# Antibody variants against a Frondihabitans STAS domain protein

The target was a STAS domain-containing protein from Frondihabitans, or possibly one domain of it. Its site combined a helical face, neighbouring strands and loops bearing acidic residues.

Target sequence: MFTITLPPLLQSPSEGRVLAEALPDEGAAHVEIDASLNALADHGFVDELLDELLARGLEVLVVDGAHPDLRGTFASAASARDFGEIWFATDSAA

Starting antibody Fv, heavy chain (HC) and light chain (LC): VH: QITLKESGPTLVKPTQTLTLTCTVSGFSLTKYNVNWIRQPPGKALEWLGVIFRKDSTDYNAAFMSRLTITKDNSKNQVVLTMNNMDPVDTATYYCARLTDNLVSAEYKYWGQGTLVTVSS VL: DIQMTQSPSSLSASVGDRVTITCKASQDIYDYLAWYQQKPGKAPKLLIYDATSRQTGVPDRFSGSGYGTDFTFTISSLQPEDIATYFCQQAYDSGATFGQGTKLEIK

The predicted pose of the binder on its target:
């Protein structure tokens, strides 16, 4: 499982793509998003992050520590892509 | 009508492997995840794990070393395998499905449960 | 892990009584709380979700309230068919954790 840590402020779609590109070239099937430091995320950021992760073979996404608004953003983006393999947690034990 | 039903042995000896089958009806395993949850007699329910509609799994850390969940979409079956059973694993085992909401974990659909007793 | 502490562990009341059960989460779970009814030998039945919303087909006498860490489940007028164990569940983490339950009996 690979972990992506969200910075406190995420303002642009390209930032989402850049974070996903930090993963191995083959991609990762199981990814954890550490969202514990972030209170705000643009829908465009989440869309680009998720699109890039899916293009790299994402199978399961765990979103850890997310504020309810951010959970809603991730859930909406996942639903729009028919991706139901999303899991919310408050630590990495899920 | 959405239904889930657990089947398998009701008596298992210590150290043996438990295999339980959840047979589902009224929904497709290619579209919905299925969870396993157990309840020791007189105690709280414990989440064991999930098999996602695309076959990936996630397990409770306390059980992950001896727990495997698999499924056969065409047979509408989800299978729980738990190795090295101990008397403390005596419980009613349920398969269950969440509501259609991705952000919260409410279990609307439950099987009837099957009691598994682990004793010599 | 989010721990759920429920009280009381058992309760005896008369038909027509108002029954109140409380549940406390070890951390803020906002309104992500569910209440279940479980009759002996049966699977749990979801009654309340999102702390206050009744599931379809659940009688009006069942209600929930609370936000954050402290939650209350109420039966406004106890009926004979309400004999069961009731428990809460945090629905904030997808792995979910459950309260230990309150066994409700009729005097």
């Amino acid at each position: 499982m690979f972990t992506i840590t969200l910075p406190p402020l995420l303002q642009s779609p390209s930032e989402g793509r850049v974070l996903a590109e930090a993963l191995p070239d083959e991609g990762a099937a199981h990814v954890e998003i550490d969202a514990s430091l972030n209170a705000l995320a643009d829908h465009g950021f989440v869309d680009e992050l998720l699109d890039e992760l899916l293009a790299r073979g994402l199978e399961v996404l765990v979103v850890d520590g997310a504020h309810p608004d951010l959970r809603g953003t991730f859930a909406s983006a996942a639903s729009a892509r028919d991706f139901g393999e999303i899991w919310f947690a408050t630590d990495s034990a899920a | 009508q959405i239904t889930l039903k657990e089947s398998g042995p009701t008596l298992v000896k210590p150290t043996q492997t438990l295999t339980l089958t959840c047979t589902v009806s009224g929904f497709s395993l290619t579209k919905y995840n299925v969870n396993w949850i157990r309840q020791p007699p007189g105690k709280a329910l414990e989440w064991l794990g999930v098999i996602f509609r695309k076959d990936s799994t996630d397990y409770n850390a306390a059980f992950m070393s001896r727990l495997t969940i698999t499924k056969d979409n065409s047979k509408n079956q989800v299978v729980l395998t738990m190795n090295n059973m101990d008397p403390v694993d005596t419980a009613t085992y349920y398969c269950a499905r969440l509501t259609d909401n991705l952000v919260s974990a409410e279990y609307k659909y439950w099987g009837q449960g099957t009691l598994v007793t682990v004793s010599s | 892990d989010i721990q759920m502490t429920q009280s009381p562990s058992s309760l005896s009341a008369s038909v027509g009584d108002r029954v109140t059960i409380t549940c406390k989460a070890s951390q803020d779970i906002y309104d992500y709380l569910a209440w279940y009814q479980q009759k002996p030998g049966k699977a749990p039945k979801l009654l309340i979700y999102d702390a206050t919303s009744r599931q379809t087909g659940v009688p009006d006498r069942f209600s929930g309230s609370g936000y954050g860490t402290d939650f209350t489940f109420t039966i406004s007028s106890l009926q004979p068919e309400d004999i069961a164990t009731y428990f809460c569940q945090q629905a904030y983490d997808s792995g979910a954790t459950f309260g230990q339950g309150t066994k409700l009996e009729i005097k």

The target's helical face included Pro68, Arg71 and Ser79, while its strands supplied Val60 and Ile86 through Ala89. Antibody residues are marked HC or LC, and numbering is sequential along each chain. All structures and binding outcomes here came from computation, and none was measured.

## Round 1: HC F52N

HC Phe52, in CDR-H2, lay against target Val60, Glu85 and Trp87. The F52N variant's predicted grip was looser than that of the start. Its pose was uncertain, but a small amide probably could not replace the ring's broad nonpolar surface.

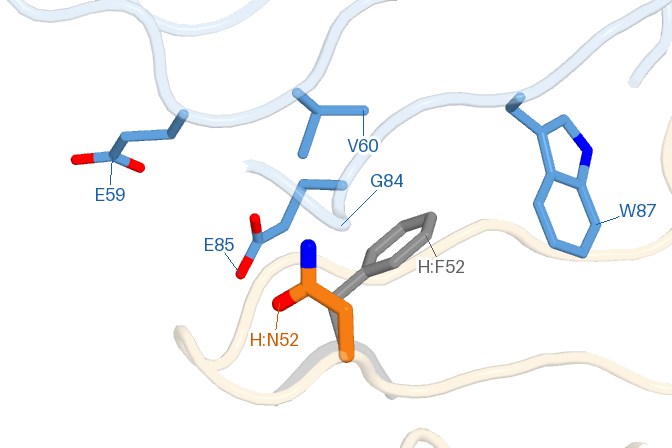
HC F52N on the earlier pose, with the old side chain gray, the new one orange, and target residues including Val60, Glu85 and Trp87 blue. Throughout, dashed lines are the polar contacts of just the one model drawn; only those that persist from model to model count as bonds in the text.

## Round 2: HC R53G

HC Arg53 formed salt bridges with target Asp82 and Glu85 and hydrogen-bonded to the Asp82 backbone. After R53G, the modelled interface was plausibly as stable as before, and arginine stayed. The glycine backbone and HC Asn33 bonded to target Glu85, perhaps offsetting the lost bridges, although HC Lys54 let go of that residue.

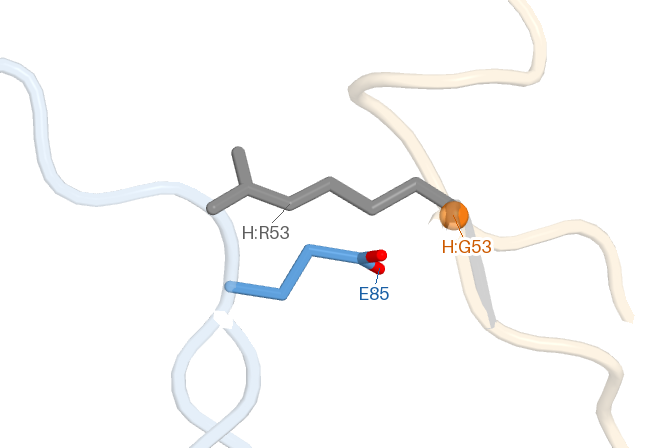
HC R53G beside target Glu85, with the old binder laid onto the new pose.

## Round 3: HC F52I

F52I put a branched aliphatic side chain where HC Phe52 met target Val60, Glu85 and Trp87. By prediction, it probably impaired binding. No reliable pose emerged, but the two substitutions together suggested that the ring's size or flatness mattered beyond hydrophobicity.

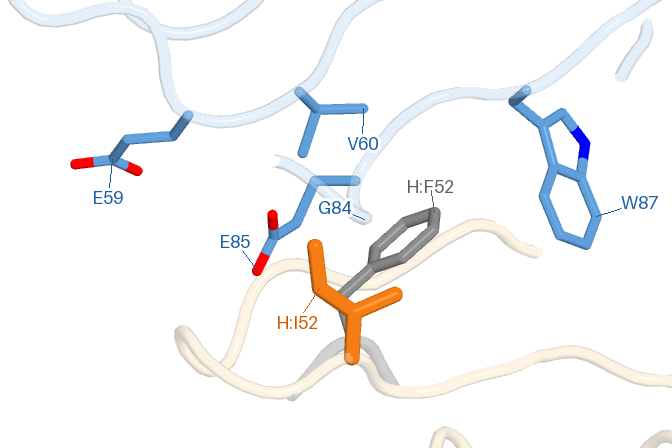
HC F52I on the earlier pose, near target Val60, Glu85 and Trp87.

## Round 4: HC Y59I

HC Tyr59, in CDR-H2, had no consistent contact with the target. The Y59I variant's computed grip was no tighter or looser than before. Isoleucine made no lasting contact either, which likely explained the indifference, and tyrosine was retained.

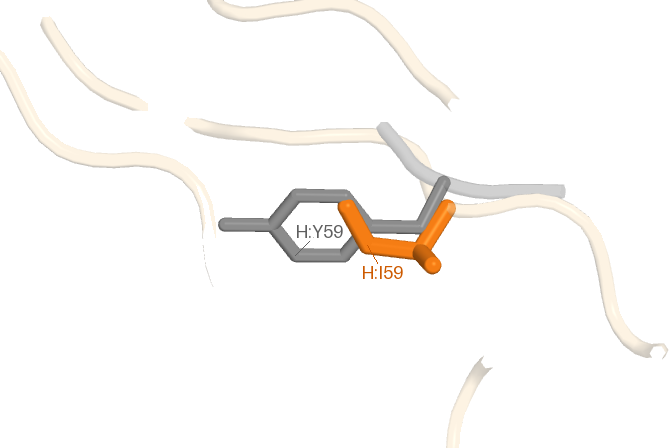
HC Y59I, with no target residue close enough to draw.

## Round 5: LC D93V

LC Asp93, in CDR-L3, formed a salt bridge with target Arg71, touched Ala89 and hydrogen-bonded to the side chain and backbone of Thr90. The modelled interface after D93V was plausibly less stable. The new contacts were uncertain, but valine's inability to make those polar interactions was a likely cause.

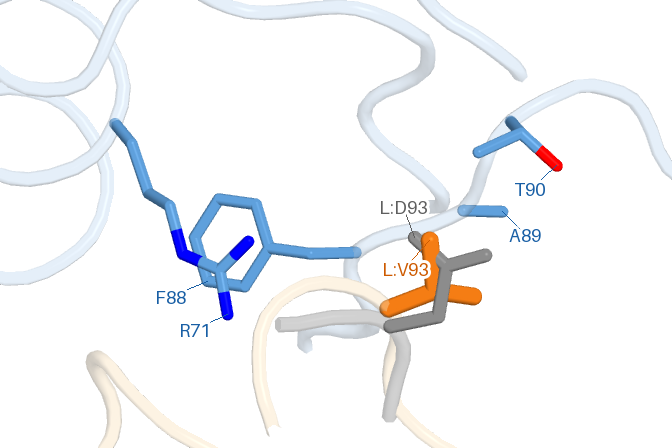
LC D93V with target Arg71, Phe88, Ala89 and Thr90.

## Round 6: LC S94I

LC Ser94 rested on target Trp87 and bonded to the Phe88 backbone through both its own backbone and its hydroxyl. S94I probably weakened predicted binding. The variant could not be placed with confidence, though isoleucine lacks the hydroxyl and may have crowded the paired backbones.

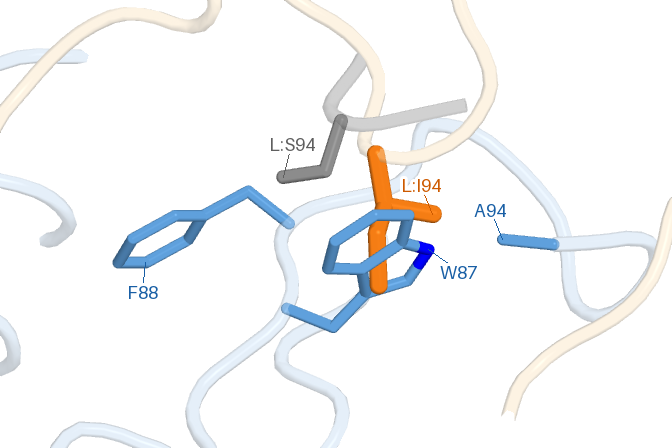
LC S94I on the earlier pose, beside target Trp87 and Phe88.

## Round 7: HC D58T

HC Asp58, in CDR-H2, hydrogen-bonded to target Trp87. The D58T variant's predicted grip was tighter, and it replaced the start as the best design so far.

Threonine only grazed target Val60 and Trp87. Elsewhere, the HC Val103 backbone gained a bond to target Arg71, and LC Asp1 no longer sat near the like charge of target Asp91. A neutral residue may have been easier to bury beside the indole, but the local contacts did not clearly explain the gain.

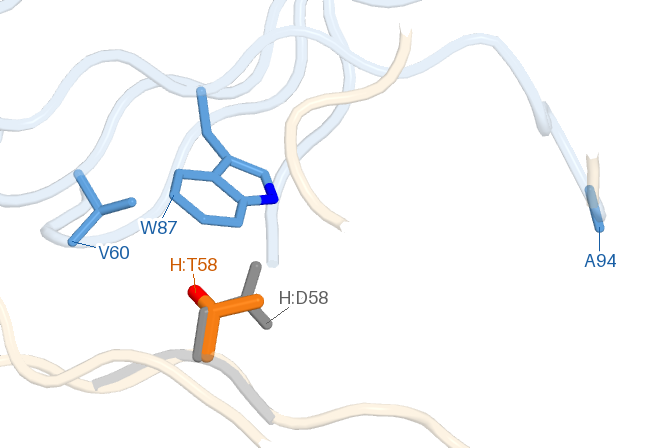
HC D58T near target Val60 and Trp87.

## Round 8: HC V103D

HC Val103, in CDR-H3, reached target Arg71 only through a backbone hydrogen bond. After V103D, the computed interface was plausibly more stable, and the edit was carried forward with HC D58T.

Aspartate kept that bond, added a salt bridge to target Arg71 and touched Ala75. HC Leu102 gained contact with target Ala78 and Gly84, and the LC Ala91 backbone bonded to target Arg71. A polar partner probably helped settle the arginine between the two chains.

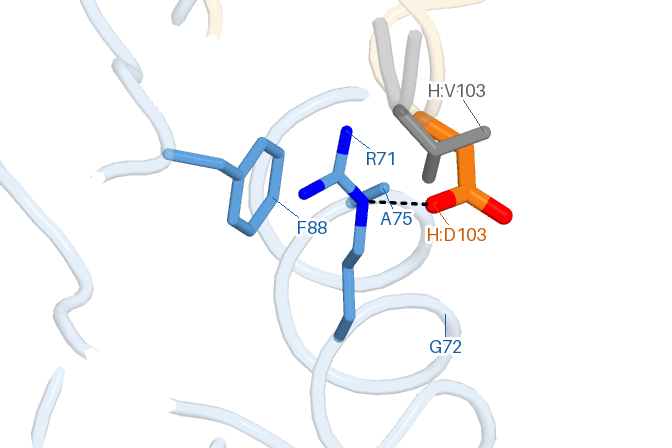
HC V103D with target Arg71, Gly72, Ala75 and Phe88.

## Round 9: HC K54Q

HC Lys54, in CDR-H2, lay along target Glu85 and made a backbone hydrogen bond to it. K54Q was predicted to impair binding severely. No dependable pose was found. Losing a positive charge near the acidic loops may have contributed, although the earlier contacts did not account for so large a drop.

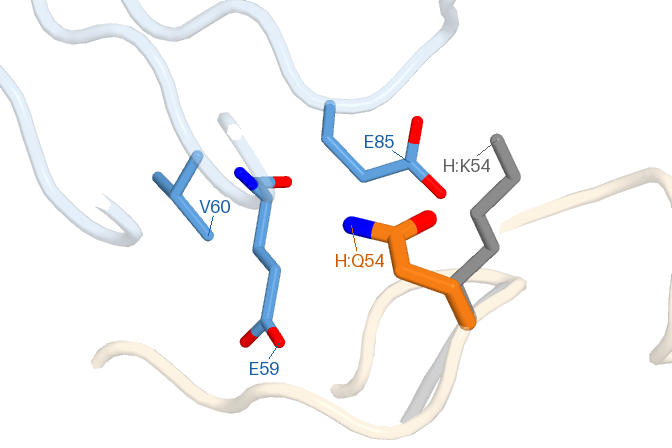
HC K54Q on the earlier pose, near target Glu59, Val60 and Glu85.

## Round 10: LC S94L

LC Ser94 now touched both target Trp87 and Phe88, still bonding twice to the latter's backbone. The S94L variant's expected grip was looser than that of the best design so far. Leucine preserved the packing and backbone pairing but lost the hydroxyl's bond. The HC Asp103 salt bridge and one LC Asp93 bond to target Thr90 also disappeared. As with isoleucine, bulk seemed a poor exchange for a small hydrogen-bond donor.

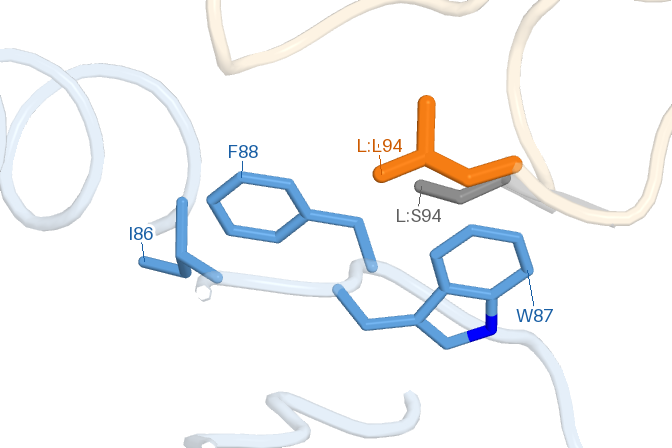
LC S94L with target Ile86, Trp87 and Phe88.

## Round 11: HC D103N

HC Asp103 held target Arg71 by a salt bridge and a backbone bond, and touched Ala75. The modelled interface after D103N was plausibly just as stable, and aspartate stayed. Asparagine kept the other contacts and replaced the bridge with a hydrogen bond and packing, suggesting that polarity mattered more here than charge.

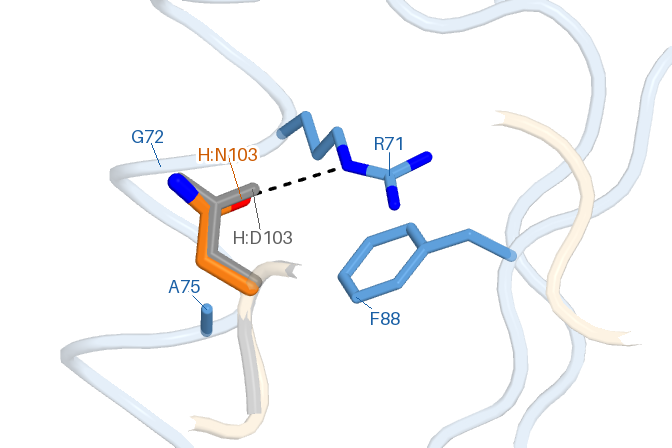
HC D103N with target Arg71, Gly72, Ala75 and Phe88.

## Round 12: LC Y30L

LC Tyr30, in CDR-L1, sat against target Pro68. Y30L probably caused a large loss in predicted binding. Leucine still reached the proline, but LC Tyr32 lost it, LC Ala91 lost its bond to target Arg71, and LC Tyr92 left target Thr90. Aromatic rings pack well on proline, and this one may also have positioned the neighbouring LC residues.

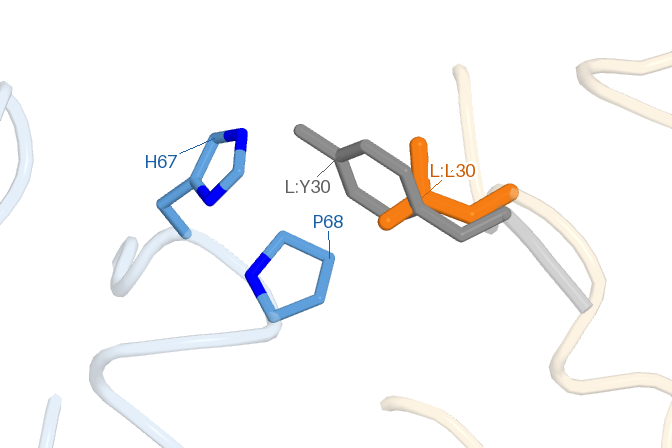
LC Y30L beside target His67 and Pro68.

## Round 13: HC L102Y

HC Leu102, in CDR-H3, covered target Ala78, Ser79, Gly84 and Ile86. The L102Y variant's predicted grip was about the same, so leucine remained. Tyrosine traded target Ile86 for Phe83, suggesting that this patch could accommodate either large side chain.

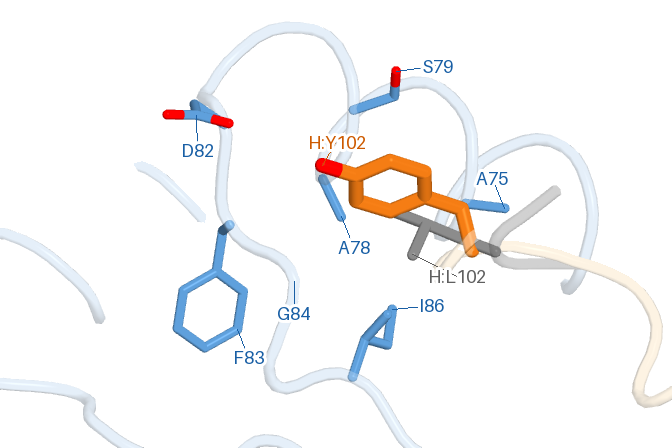
HC L102Y among target Ala78, Ser79, Phe83, Gly84 and Ile86.

## Round 14: LC A91W

LC Ala91, in CDR-L3, bonded to target Arg71 through its backbone. After A91W, the computed interface was plausibly less stable. That bond survived, but HC Asp103 lost its salt bridge and HC Leu102 lost target Ile86. The indole added no target contact and may have displaced CDR-H3.

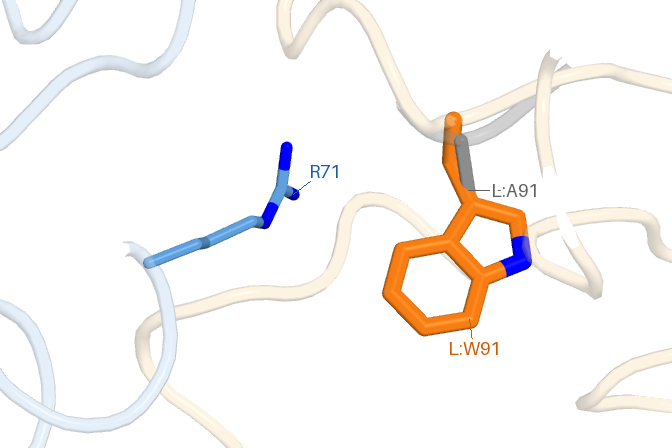
LC A91W beside target Arg71.

## Round 15: HC V50N

HC Val50, in CDR-H2, leaned on target Trp87. V50N probably improved binding in the prediction, and it joined the two retained edits. Asparagine touched the same residue, while HC Asn33 lost its bond to the target Gly84 backbone. These contacts did not explain the improvement.

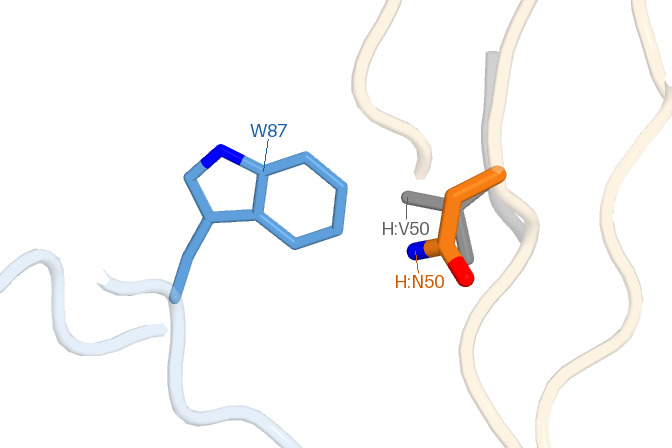
HC V50N beside target Trp87.

## Round 16: LC Y32W

LC Tyr32, in CDR-L1, contacted target Pro68 and Arg71. The Y32W variant's modelled grip was looser than that of the best design so far. Tryptophan met both residues, and LC Ser94 gained packing against target Phe88, so the contacts left the decline unexplained. The larger ring may have fitted less comfortably.

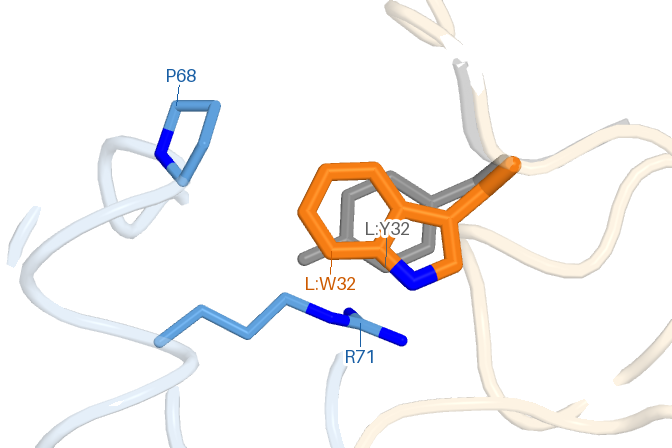
LC Y32W with target Pro68 and Arg71.

## The best design and what the target wanted

The overall best was HC V50N + D58T + V103D, with a confidently modelled interface and far better predicted binding than the start.

Final sequence: VH: QITLKESGPTLVKPTQTLTLTCTVSGFSLTKYNVNWIRQPPGKALEWLGNIFRKDSTTYNAAFMSRLTITKDNSKNQVVLTMNNMDPVDTATYYCARLTDNLDSAEYKYWGQGTLVTVSS VL: DIQMTQSPSSLSASVGDRVTITCKASQDIYDYLAWYQQKPGKAPKLLIYDATSRQTGVPDRFSGSGYGTDFTFTISSLQPEDIATYFCQQAYDSGATFGQGTKLEIK

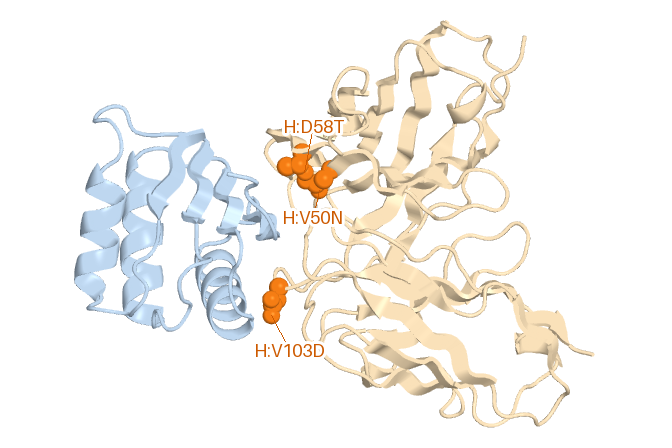
The whole final complex, with the target pale blue, the binder pale orange and the side chains of HC V50N + D58T + V103D as orange spheres.

Around target Trp87, the predictions favored an aromatic HC Phe52, flanked by the neutral, polar HC Asn50 and Thr58. At target Pro68, they favored LC Tyr30 over leucine and LC Tyr32 over tryptophan. Target Arg71 was best served by a polar partner at HC 103, either aspartate or asparagine, with a small residue at LC 91.

From target Phe88 to Thr90, the preference was for the short hydrogen-bonding side chains of LC Asp93 and Ser94. Near target Glu85, HC Lys54 was strongly preferred to glutamine, whereas HC 53, 59 and 102 each tolerated the one substitution tried. The predictions argued against removing the rings at HC 52 or LC 30, adding bulk at LC 32 or 91, and putting hydrophobic side chains at LC 93 or 94.